A protein surface that mixes oily and charged side chains asks two things of a binder: cover the hydrophobic groups, and compensate any charges that lose their water along the way. This site on the hydrogenase 2 maturation protease from Desulfotomaculaceae posed that problem on a largely helical surface, and the candidate partner was a 73-residue minibinder. Binding was never measured, so every structure and outcome here is a computed prediction.

Target sequence: MDQENSKKIFVIGVGNLLLGDEGIGIHLIQAMKKERLPRYVELVDGGTAGIDLLYWLEEADYAIIVDCVEAGAEPGAIFRVPGDELLIKSKGQLISLHDINLSEVLLLATKMNKLPPTIIFGIQPEAIGYQTELSPTLQNTLPRLMQLIKKEILKIFA

Starting binder: VELDEDVDYTARFIFYEDGEVIIEVRPEDSDDEGDAITVPLNDDSEEARSLMRQVRRLSGRIRFIFDRRRRRQ

A model of the two together, with the target as the first chain:
């Protein structure tokens, strides 16, 4: 039975698995697939494809986006930013490190009236380079990040 | 307009400072500037919706560019 008015939470990891810590969003999704999650949660491996993010945002009632960001903080720092605040802060404070500028996709979604309530979790990298593993710092950050995202999910429907 | 599934395209989202957003879709191997499809996105027209559905269907074959511009003159 399809309930078109049922609420859906999309947890979307973006990044590049081939560039070390830039893959943190994808590693998060892979780790969360091993968890039991409510049926209204959809885990999305967003890769580096910016426009597909727009279509997931259009379908979602609430979006959680996980991305590697350069913020000048300590490696492994986790930032939680409302999606509408990212448009204000893109002026040199939080910068995506992959081919897609997240703020531009969010702006496009806003201009098309298709942006749901959105939270961004940004993680400060330690090492970007041609390798498939997270740095030890981000490997150690991953459990905490998962815990924060699960809490966010529960707040939405709790 | 219908995009050809056998053609590779570049899709450029152009953001102007006044808030206008335009999509330009162009065959990658075209030397002819007249081959581009240009559609405003702000008004949610049927032309814009149709093009965006096609772009979504073919997204694995499309190279995307996000371009911020100042209007000149």
């Amino acid at each position: 039975m399809d309930q078109e008015n049922s609420k859906k939470i999309f947890v979307i990891g973006v990044g590049n698995l081939l560039l070390g810590d830039e893959g943190i969003g994808i590693h998060l999704i892979q780790a969360m697939k091993k968890e039991r999650l409510p049926r209204y949660v959809e885990l999305v491996d967003g890769g580096t494809a910016g426009i597909d993010l727009l279509y997931w945002l259009e379908e979602a009632d609430y979006a959680i986006i996980v991305d590697c960001v350069e913020a000048g903080a300590e490696p492994g720092a986790i930032f939680r930013v409302p999606g509408d605040e990212l448009l204000i802060k893109s002026k040199g404070q939080l910068i995506s490190l992959h081919d897609i500028n997240l703020s531009e996709v969010l702006l496009l979604a806003t201009k098309m009236n298709k942006l749901p309530p959105t939270i961004i979790f940004g993680i400060q990298p330690e090492a970007i380079g041609y390798q498939t593993e997270l740095s030890p710092t981000l490997q150690n950050t991953l459990p905490r990040l998962m815990q924060l995202i699960k809490k966010e999910i529960l707040k939405i429907f709790a | 307009v219908e995009l050809d599934e056998d053609v590779d395209y570049t899709a450029r989202f152009i953001f102007y400072e006044d808030g206008e957003v335009i999509i330009e879709v162009r065959p990658e191997d075209s030397d002819d500037e007249g081959d581009a499809i240009t559609v405003p996105l702000n008004d949610d027209s049927e032309e814009a919706r149709s093009l965006m559905r096609q772009v979504r269907r073919l997204s694995g074959r499309i190279r995307f560019i996000f371009d911020r511009r100042r209007r000149r003159q």

In the starting model, the binder's strands laid Phe13, Phe15 and Phe64 over the target's Ile51, Leu107 and Leu108. Binder Phe66 and Arg68 met target Glu104, while Arg56 reached from the binder's helix to target Tyr55 and Glu59. Each variant was made by mutating the template, meaning the best binder up to that point.

Provided alanine 48 was changed to arginine, the binder's predicted hold tightened greatly. Alanine had made no lasting contact from this helix position, whereas the longer arginine lay against target Met112 and hydrogen-bonded to its backbone. Those gains apparently outweighed the nearby positive charge of target Lys114, and this variant became the template.

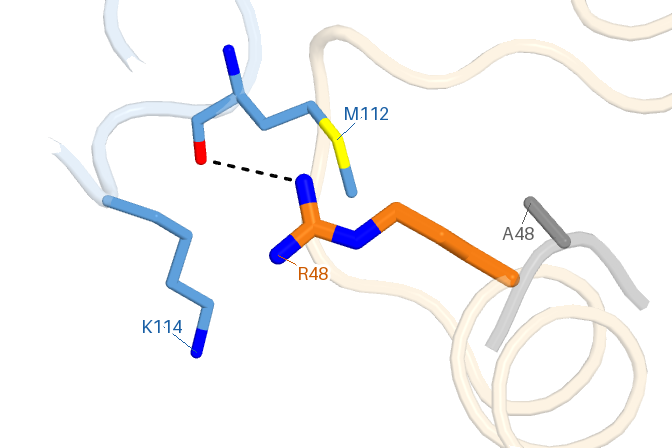
Alanine 48 to arginine beside target Met112 and Lys114, with the old side chain gray, the new one orange and target residues blue. Each close-up shows one of several predicted models, with close polar atoms joined by dashes; the text follows the consensus of the predictions, so the two can differ.

When serine 59 to arginine and isoleucine 65 to arginine were introduced, the modelled complex was tighter, and both were kept. The loop serine had only grazed target Ile51 and Asp52, but arginine rested on both and formed a salt bridge with the aspartate. Strand position 65 had no stable contact either way, making Arg59 the likelier contributor, though neither mutation was tested alone.

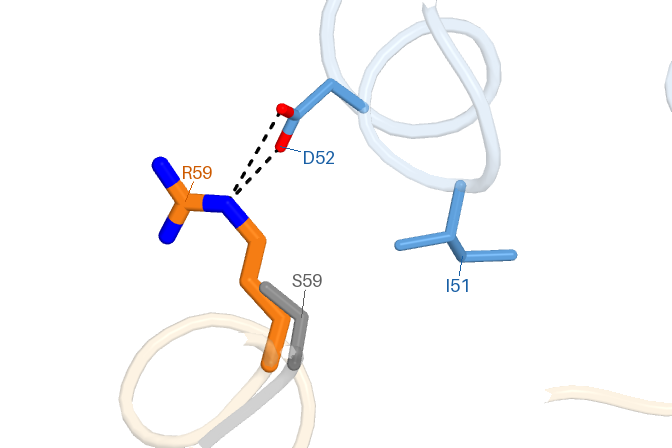
Serine 59 to arginine, with target Ile51 and Asp52.

The binder with glutamate 33 to proline, leucine 51 to isoleucine, phenylalanine 66 to tyrosine and arginine 68 to tyrosine was predicted to outbind the template. On the strand, Arg68 had by now only brushed target Leu107, while Tyr68 leaned on target Glu104 and hydrogen-bonded to it. Tyr66 kept the phenylalanine's contact with Glu104 but lost target Ile100 and Leu108. Binder positions 33 and 51 made no sustained contact before or after. The new hydrogen bond may have helped, but the gain belonged to all four mutations, which entered the template together.

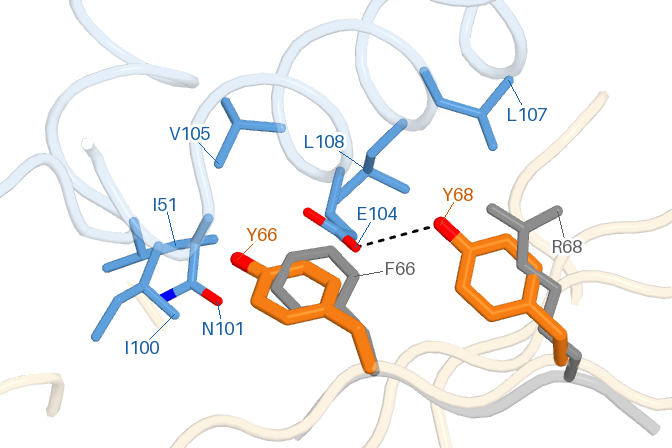
Phenylalanine 66 to tyrosine and arginine 68 to tyrosine, with target residues including Ile100, Glu104, Leu107 and Leu108.

With valine 21 to aspartate, leucine 41 to tyrosine, arginine 56 to tyrosine and tyrosine 66 to glutamate, predicted engagement faded sharply, and the template stayed unchanged. No reliable bound arrangement emerged. The original residues had touched target Lys111, Met112, Tyr55, Glu59 and Glu104. Removing the salt bridge to Glu59 and putting an acid beside Glu104 were both plausible costs.

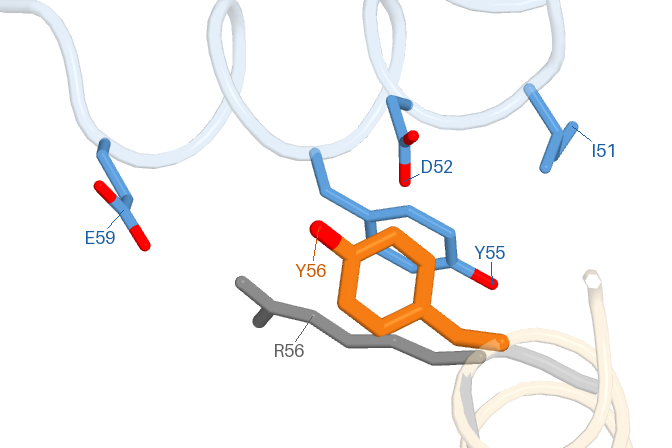
Arginine 56 to tyrosine near target Tyr55 and Glu59, with the variant overlaid on the template's pose.

Once leucine 41 to phenylalanine and asparagine 42 to glutamine were present, the computed hold loosened greatly. In this loop, the ring added target Leu108 to leucine's contact with Met112, and glutamine settled on target Lys111, which asparagine had hardly reached. However, binder Arg48 lost its packing and hydrogen bond with Met112, suggesting that a bulkier loop displaced something more valuable.

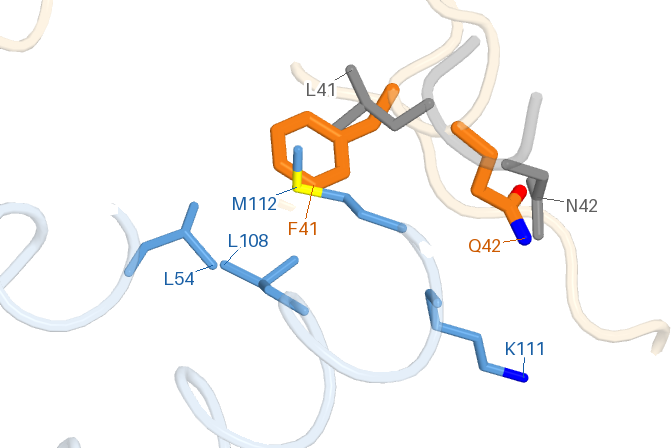
Leucine 41 to phenylalanine and asparagine 42 to glutamine, with target Leu108, Lys111 and Met112.

When phenylalanine 15 to tyrosine was introduced, the predicted complex was weaker. This strand residue still covered target Leu107 and Leu108, and even gained a hydrogen bond to the backbone of target Glu104. The contacts did not explain the decline, although pulling a hydroxyl out of water can cost more than one bond repays.

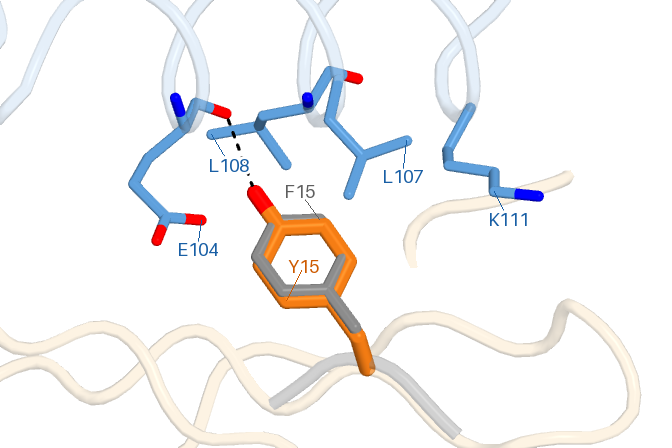
Phenylalanine 15 to tyrosine, with target Glu104, Leu107 and Leu108.

The binder with arginine 56 to serine underperformed the template in the prediction. Serine still touched target Tyr55, but the backbone hydrogen bond to that residue and the salt bridge to target Glu59 disappeared. This helix position seemed to benefit from arginine's reach and charge.

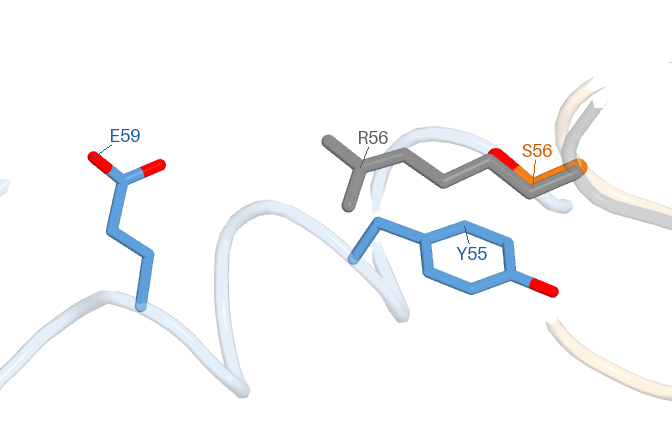
Arginine 56 to serine, with target Tyr55 and Glu59.

For the variant with phenylalanine 15 to leucine and valine 21 to leucine, modelled engagement fell steeply. Position 15 traded target Leu108 for Lys111, while strand position 21 spread from Lys111 onto target Leu108 and Met112. Binder Tyr68 also lost its hydrogen bond to target Glu104. Both replacements were hydrophobic, so shape probably mattered as well as oiliness.

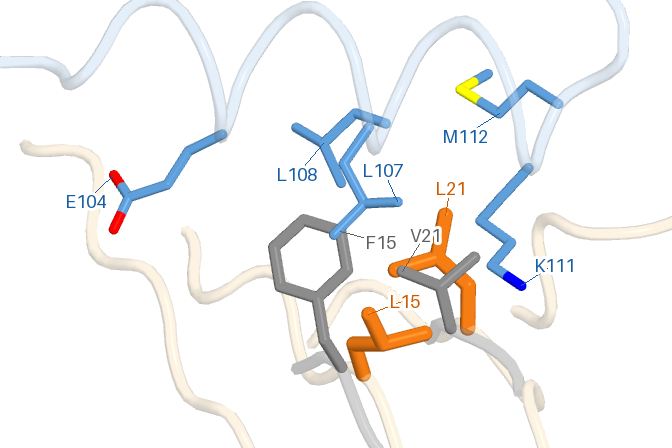
Phenylalanine 15 to leucine and valine 21 to leucine, with target Leu107, Leu108, Lys111 and Met112.

With phenylalanine 15 to tyrosine, leucine 41 to proline, phenylalanine 64 to leucine and tyrosine 68 to phenylalanine in place, the expected hold was far looser. The binder could not be placed with confidence. It lacked the hydroxyl that had faced target Glu104 and had smaller residues where the template met target Met112 and Ile51, but the blame could not be divided.

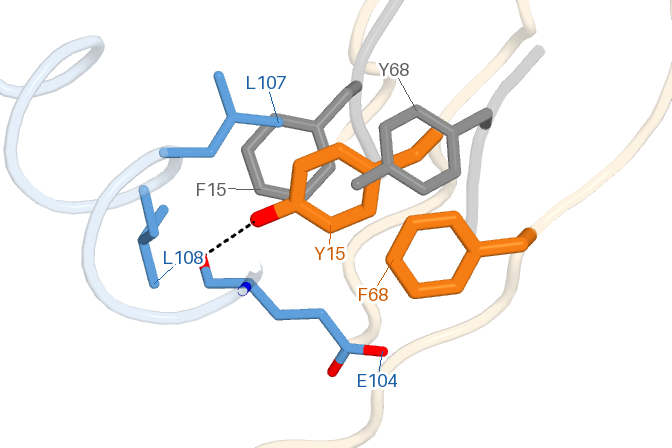
Phenylalanine 15 to tyrosine and tyrosine 68 to phenylalanine, with target Glu104, Leu107 and Leu108.

When arginine 56 to lysine and tyrosine 66 to leucine were introduced, the computed complex was much weaker. Lysine preserved the contacts with target Tyr55 but, despite its positive charge, lost the salt bridge to target Glu59. Leucine still met target Glu104. The shorter cation, the missing ring or both may have been responsible.

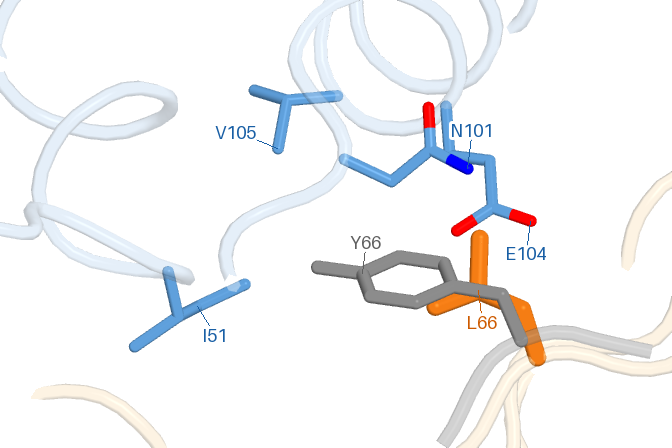
Tyrosine 66 to leucine, with target Ile51, Asn101, Glu104 and Val105.

The binder with phenylalanine 15 to glutamate, valine 55 to isoleucine, arginine 56 to glutamate and tyrosine 68 to leucine was predicted to fall far short of the template, and gave no trustworthy complex. Binder Val55 had only skimmed target Tyr55. The other mutations looked more disruptive, putting one acid by the target's leucines and another by its Glu59, and removing a hydrogen-bond partner for its Glu104.

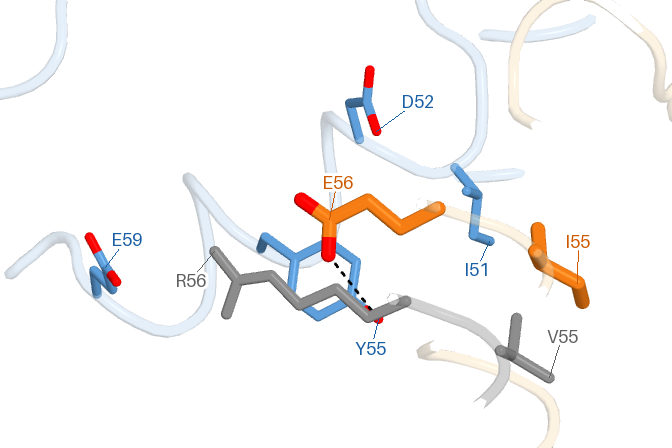
Arginine 56 to glutamate and valine 55 to isoleucine, with target Tyr55 and Glu59.

With leucine 41 to phenylalanine, asparagine 42 to aspartate, arginine 48 to methionine and arginine 59 to leucine, predicted engagement dropped heavily. Phe41 spread across target Leu108, Lys111 and Met112, but Asp42 and Met48 found no stable partner. Leu59 left target Ile51 and Asp52 for Tyr55. The added packing apparently could not replace the two arginines' hydrogen bond and salt bridge.

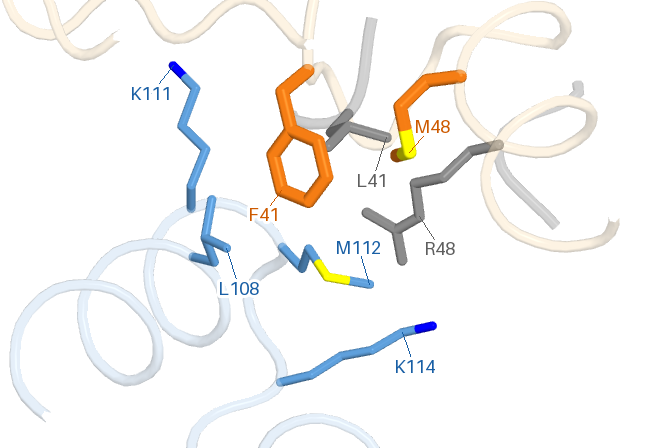
Leucine 41 to phenylalanine and arginine 48 to methionine, with target Leu108, Lys111, Met112 and Lys114.

Provided phenylalanine 64 was changed to tyrosine, the modelled hold loosened. The ring stayed on target Ile51, but binder Arg59 lost its contact there. An added hydroxyl may have been an awkward fit in this hydrophobic corner.

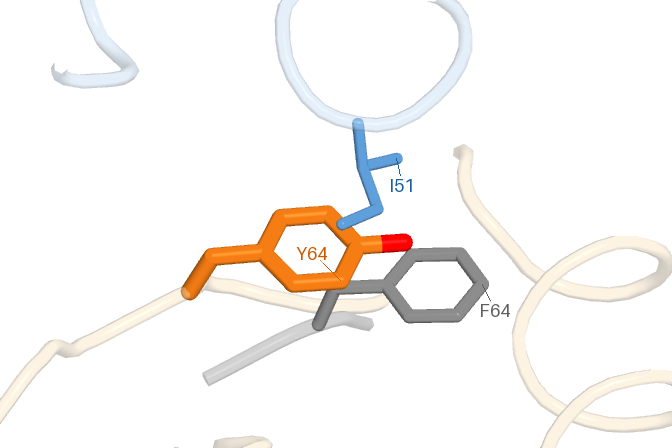
Phenylalanine 64 to tyrosine, with target Ile51.

When phenylalanine 13 to glycine was introduced, the predicted complex was far weaker, and its geometry uncertain. The ring had spanned target Ile51 and Leu108. Glycine offered nothing to fill that space and may also have destabilized the binder's strand.

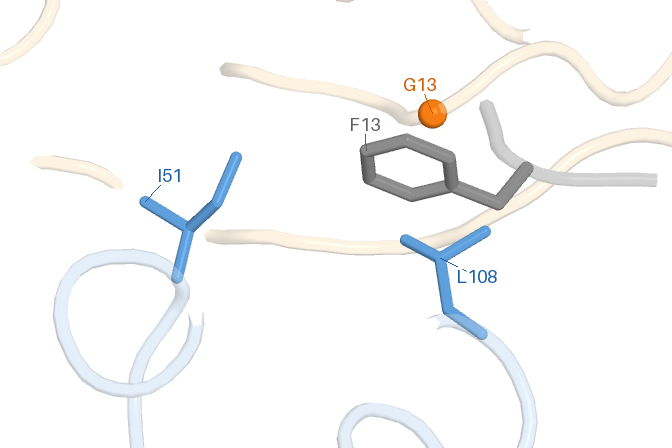
Phenylalanine 13 to glycine, with target Ile51 and Leu108.

The binder with phenylalanine 13 to leucine was computed to bind much less well than the template. Leucine retained target Leu108 but no longer reached Ile51. Together with the glycine result, this suggested that the position needed enough bulk to bridge both.

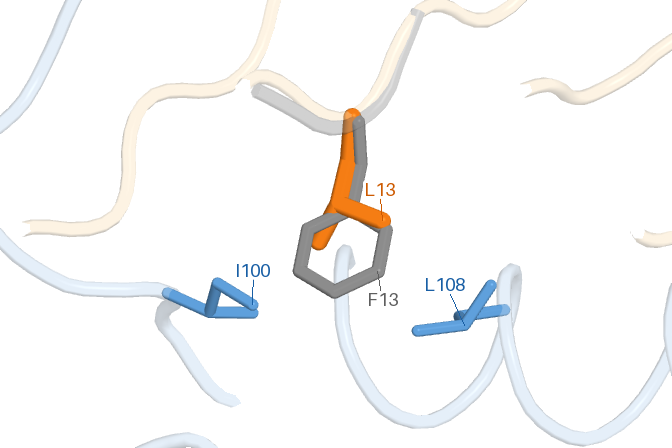
Phenylalanine 13 to leucine near target Ile100 and Leu108, with the template overlaid on the variant's pose.

For the variant with phenylalanine 13 to leucine, arginine 48 to isoleucine, methionine 52 to phenylalanine and arginine 56 to glutamine, expected engagement weakened drastically, leaving no dependable model of the complex. The three helix residues had between them held target Met112, Tyr55 and Glu59. Since Leu13 was already very costly alone, their share of the loss was unclear.

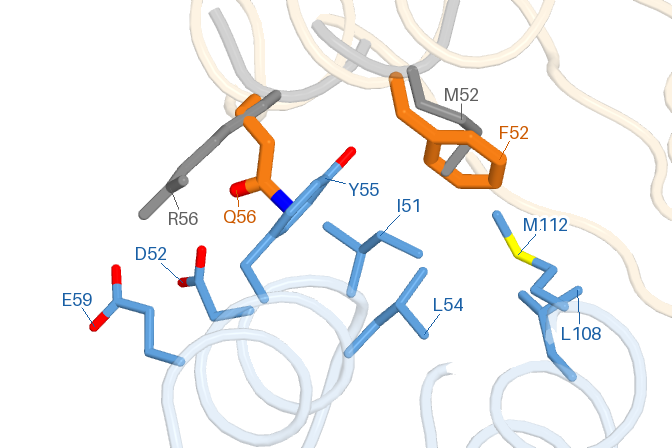
Methionine 52 to phenylalanine and arginine 56 to glutamine near target Tyr55, Glu59 and Met112, with the variant overlaid on the template's pose.

The best design overall was therefore the third variant, carrying Pro33, Arg48, Ile51, Arg59, Arg65, Tyr66 and Tyr68. It was predicted to be far better than the starting binder, with a confidently modelled interface.

Final binder: VELDEDVDYTARFIFYEDGEVIIEVRPEDSDDPGDAITVPLNDDSEERRSIMRQVRRLRGRIRFRYDYRRRRQ

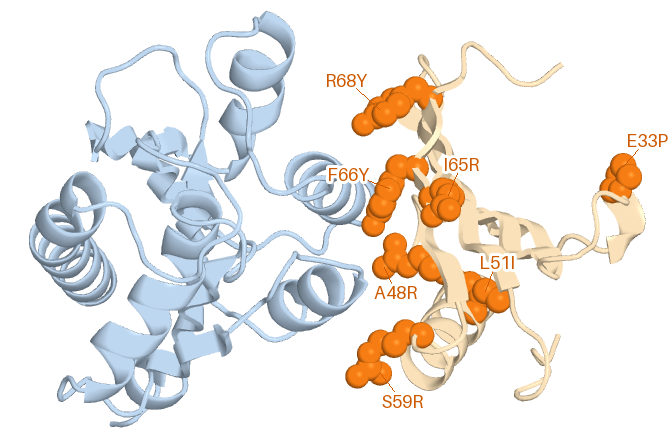
The final complex, with the target pale blue, the binder pale orange and side chains that differ from the start as orange spheres.

For this target, the predictions favored a core of phenylalanines at binder positions 13, 15 and 64, covering the target's Ile51, Leu107 and Leu108. Beside them, the binder's nonaromatic Val21, Leu41 and Met52 supplied packing against target Lys111 and Met112. Around that core, the models preferred long side chains with specific polar partners: binder Arg48 for the backbone of target Met112, Arg56 for target Tyr55 and Glu59, and Arg59 for target Asp52. Binder Tyr66 and Tyr68 covered target Glu104, although they, like Arg59, were only assessed alongside other mutations.

The predictions argued against shrinking the core rings, adding hydroxyls at 15 or 64, and replacing the interface arginines. Combinations that enlarged positions 21 or 41, or put acids opposite the target's glutamates, also fared poorly. Extra contacts counted for little when they came at the expense of an existing hydrogen bond or salt bridge.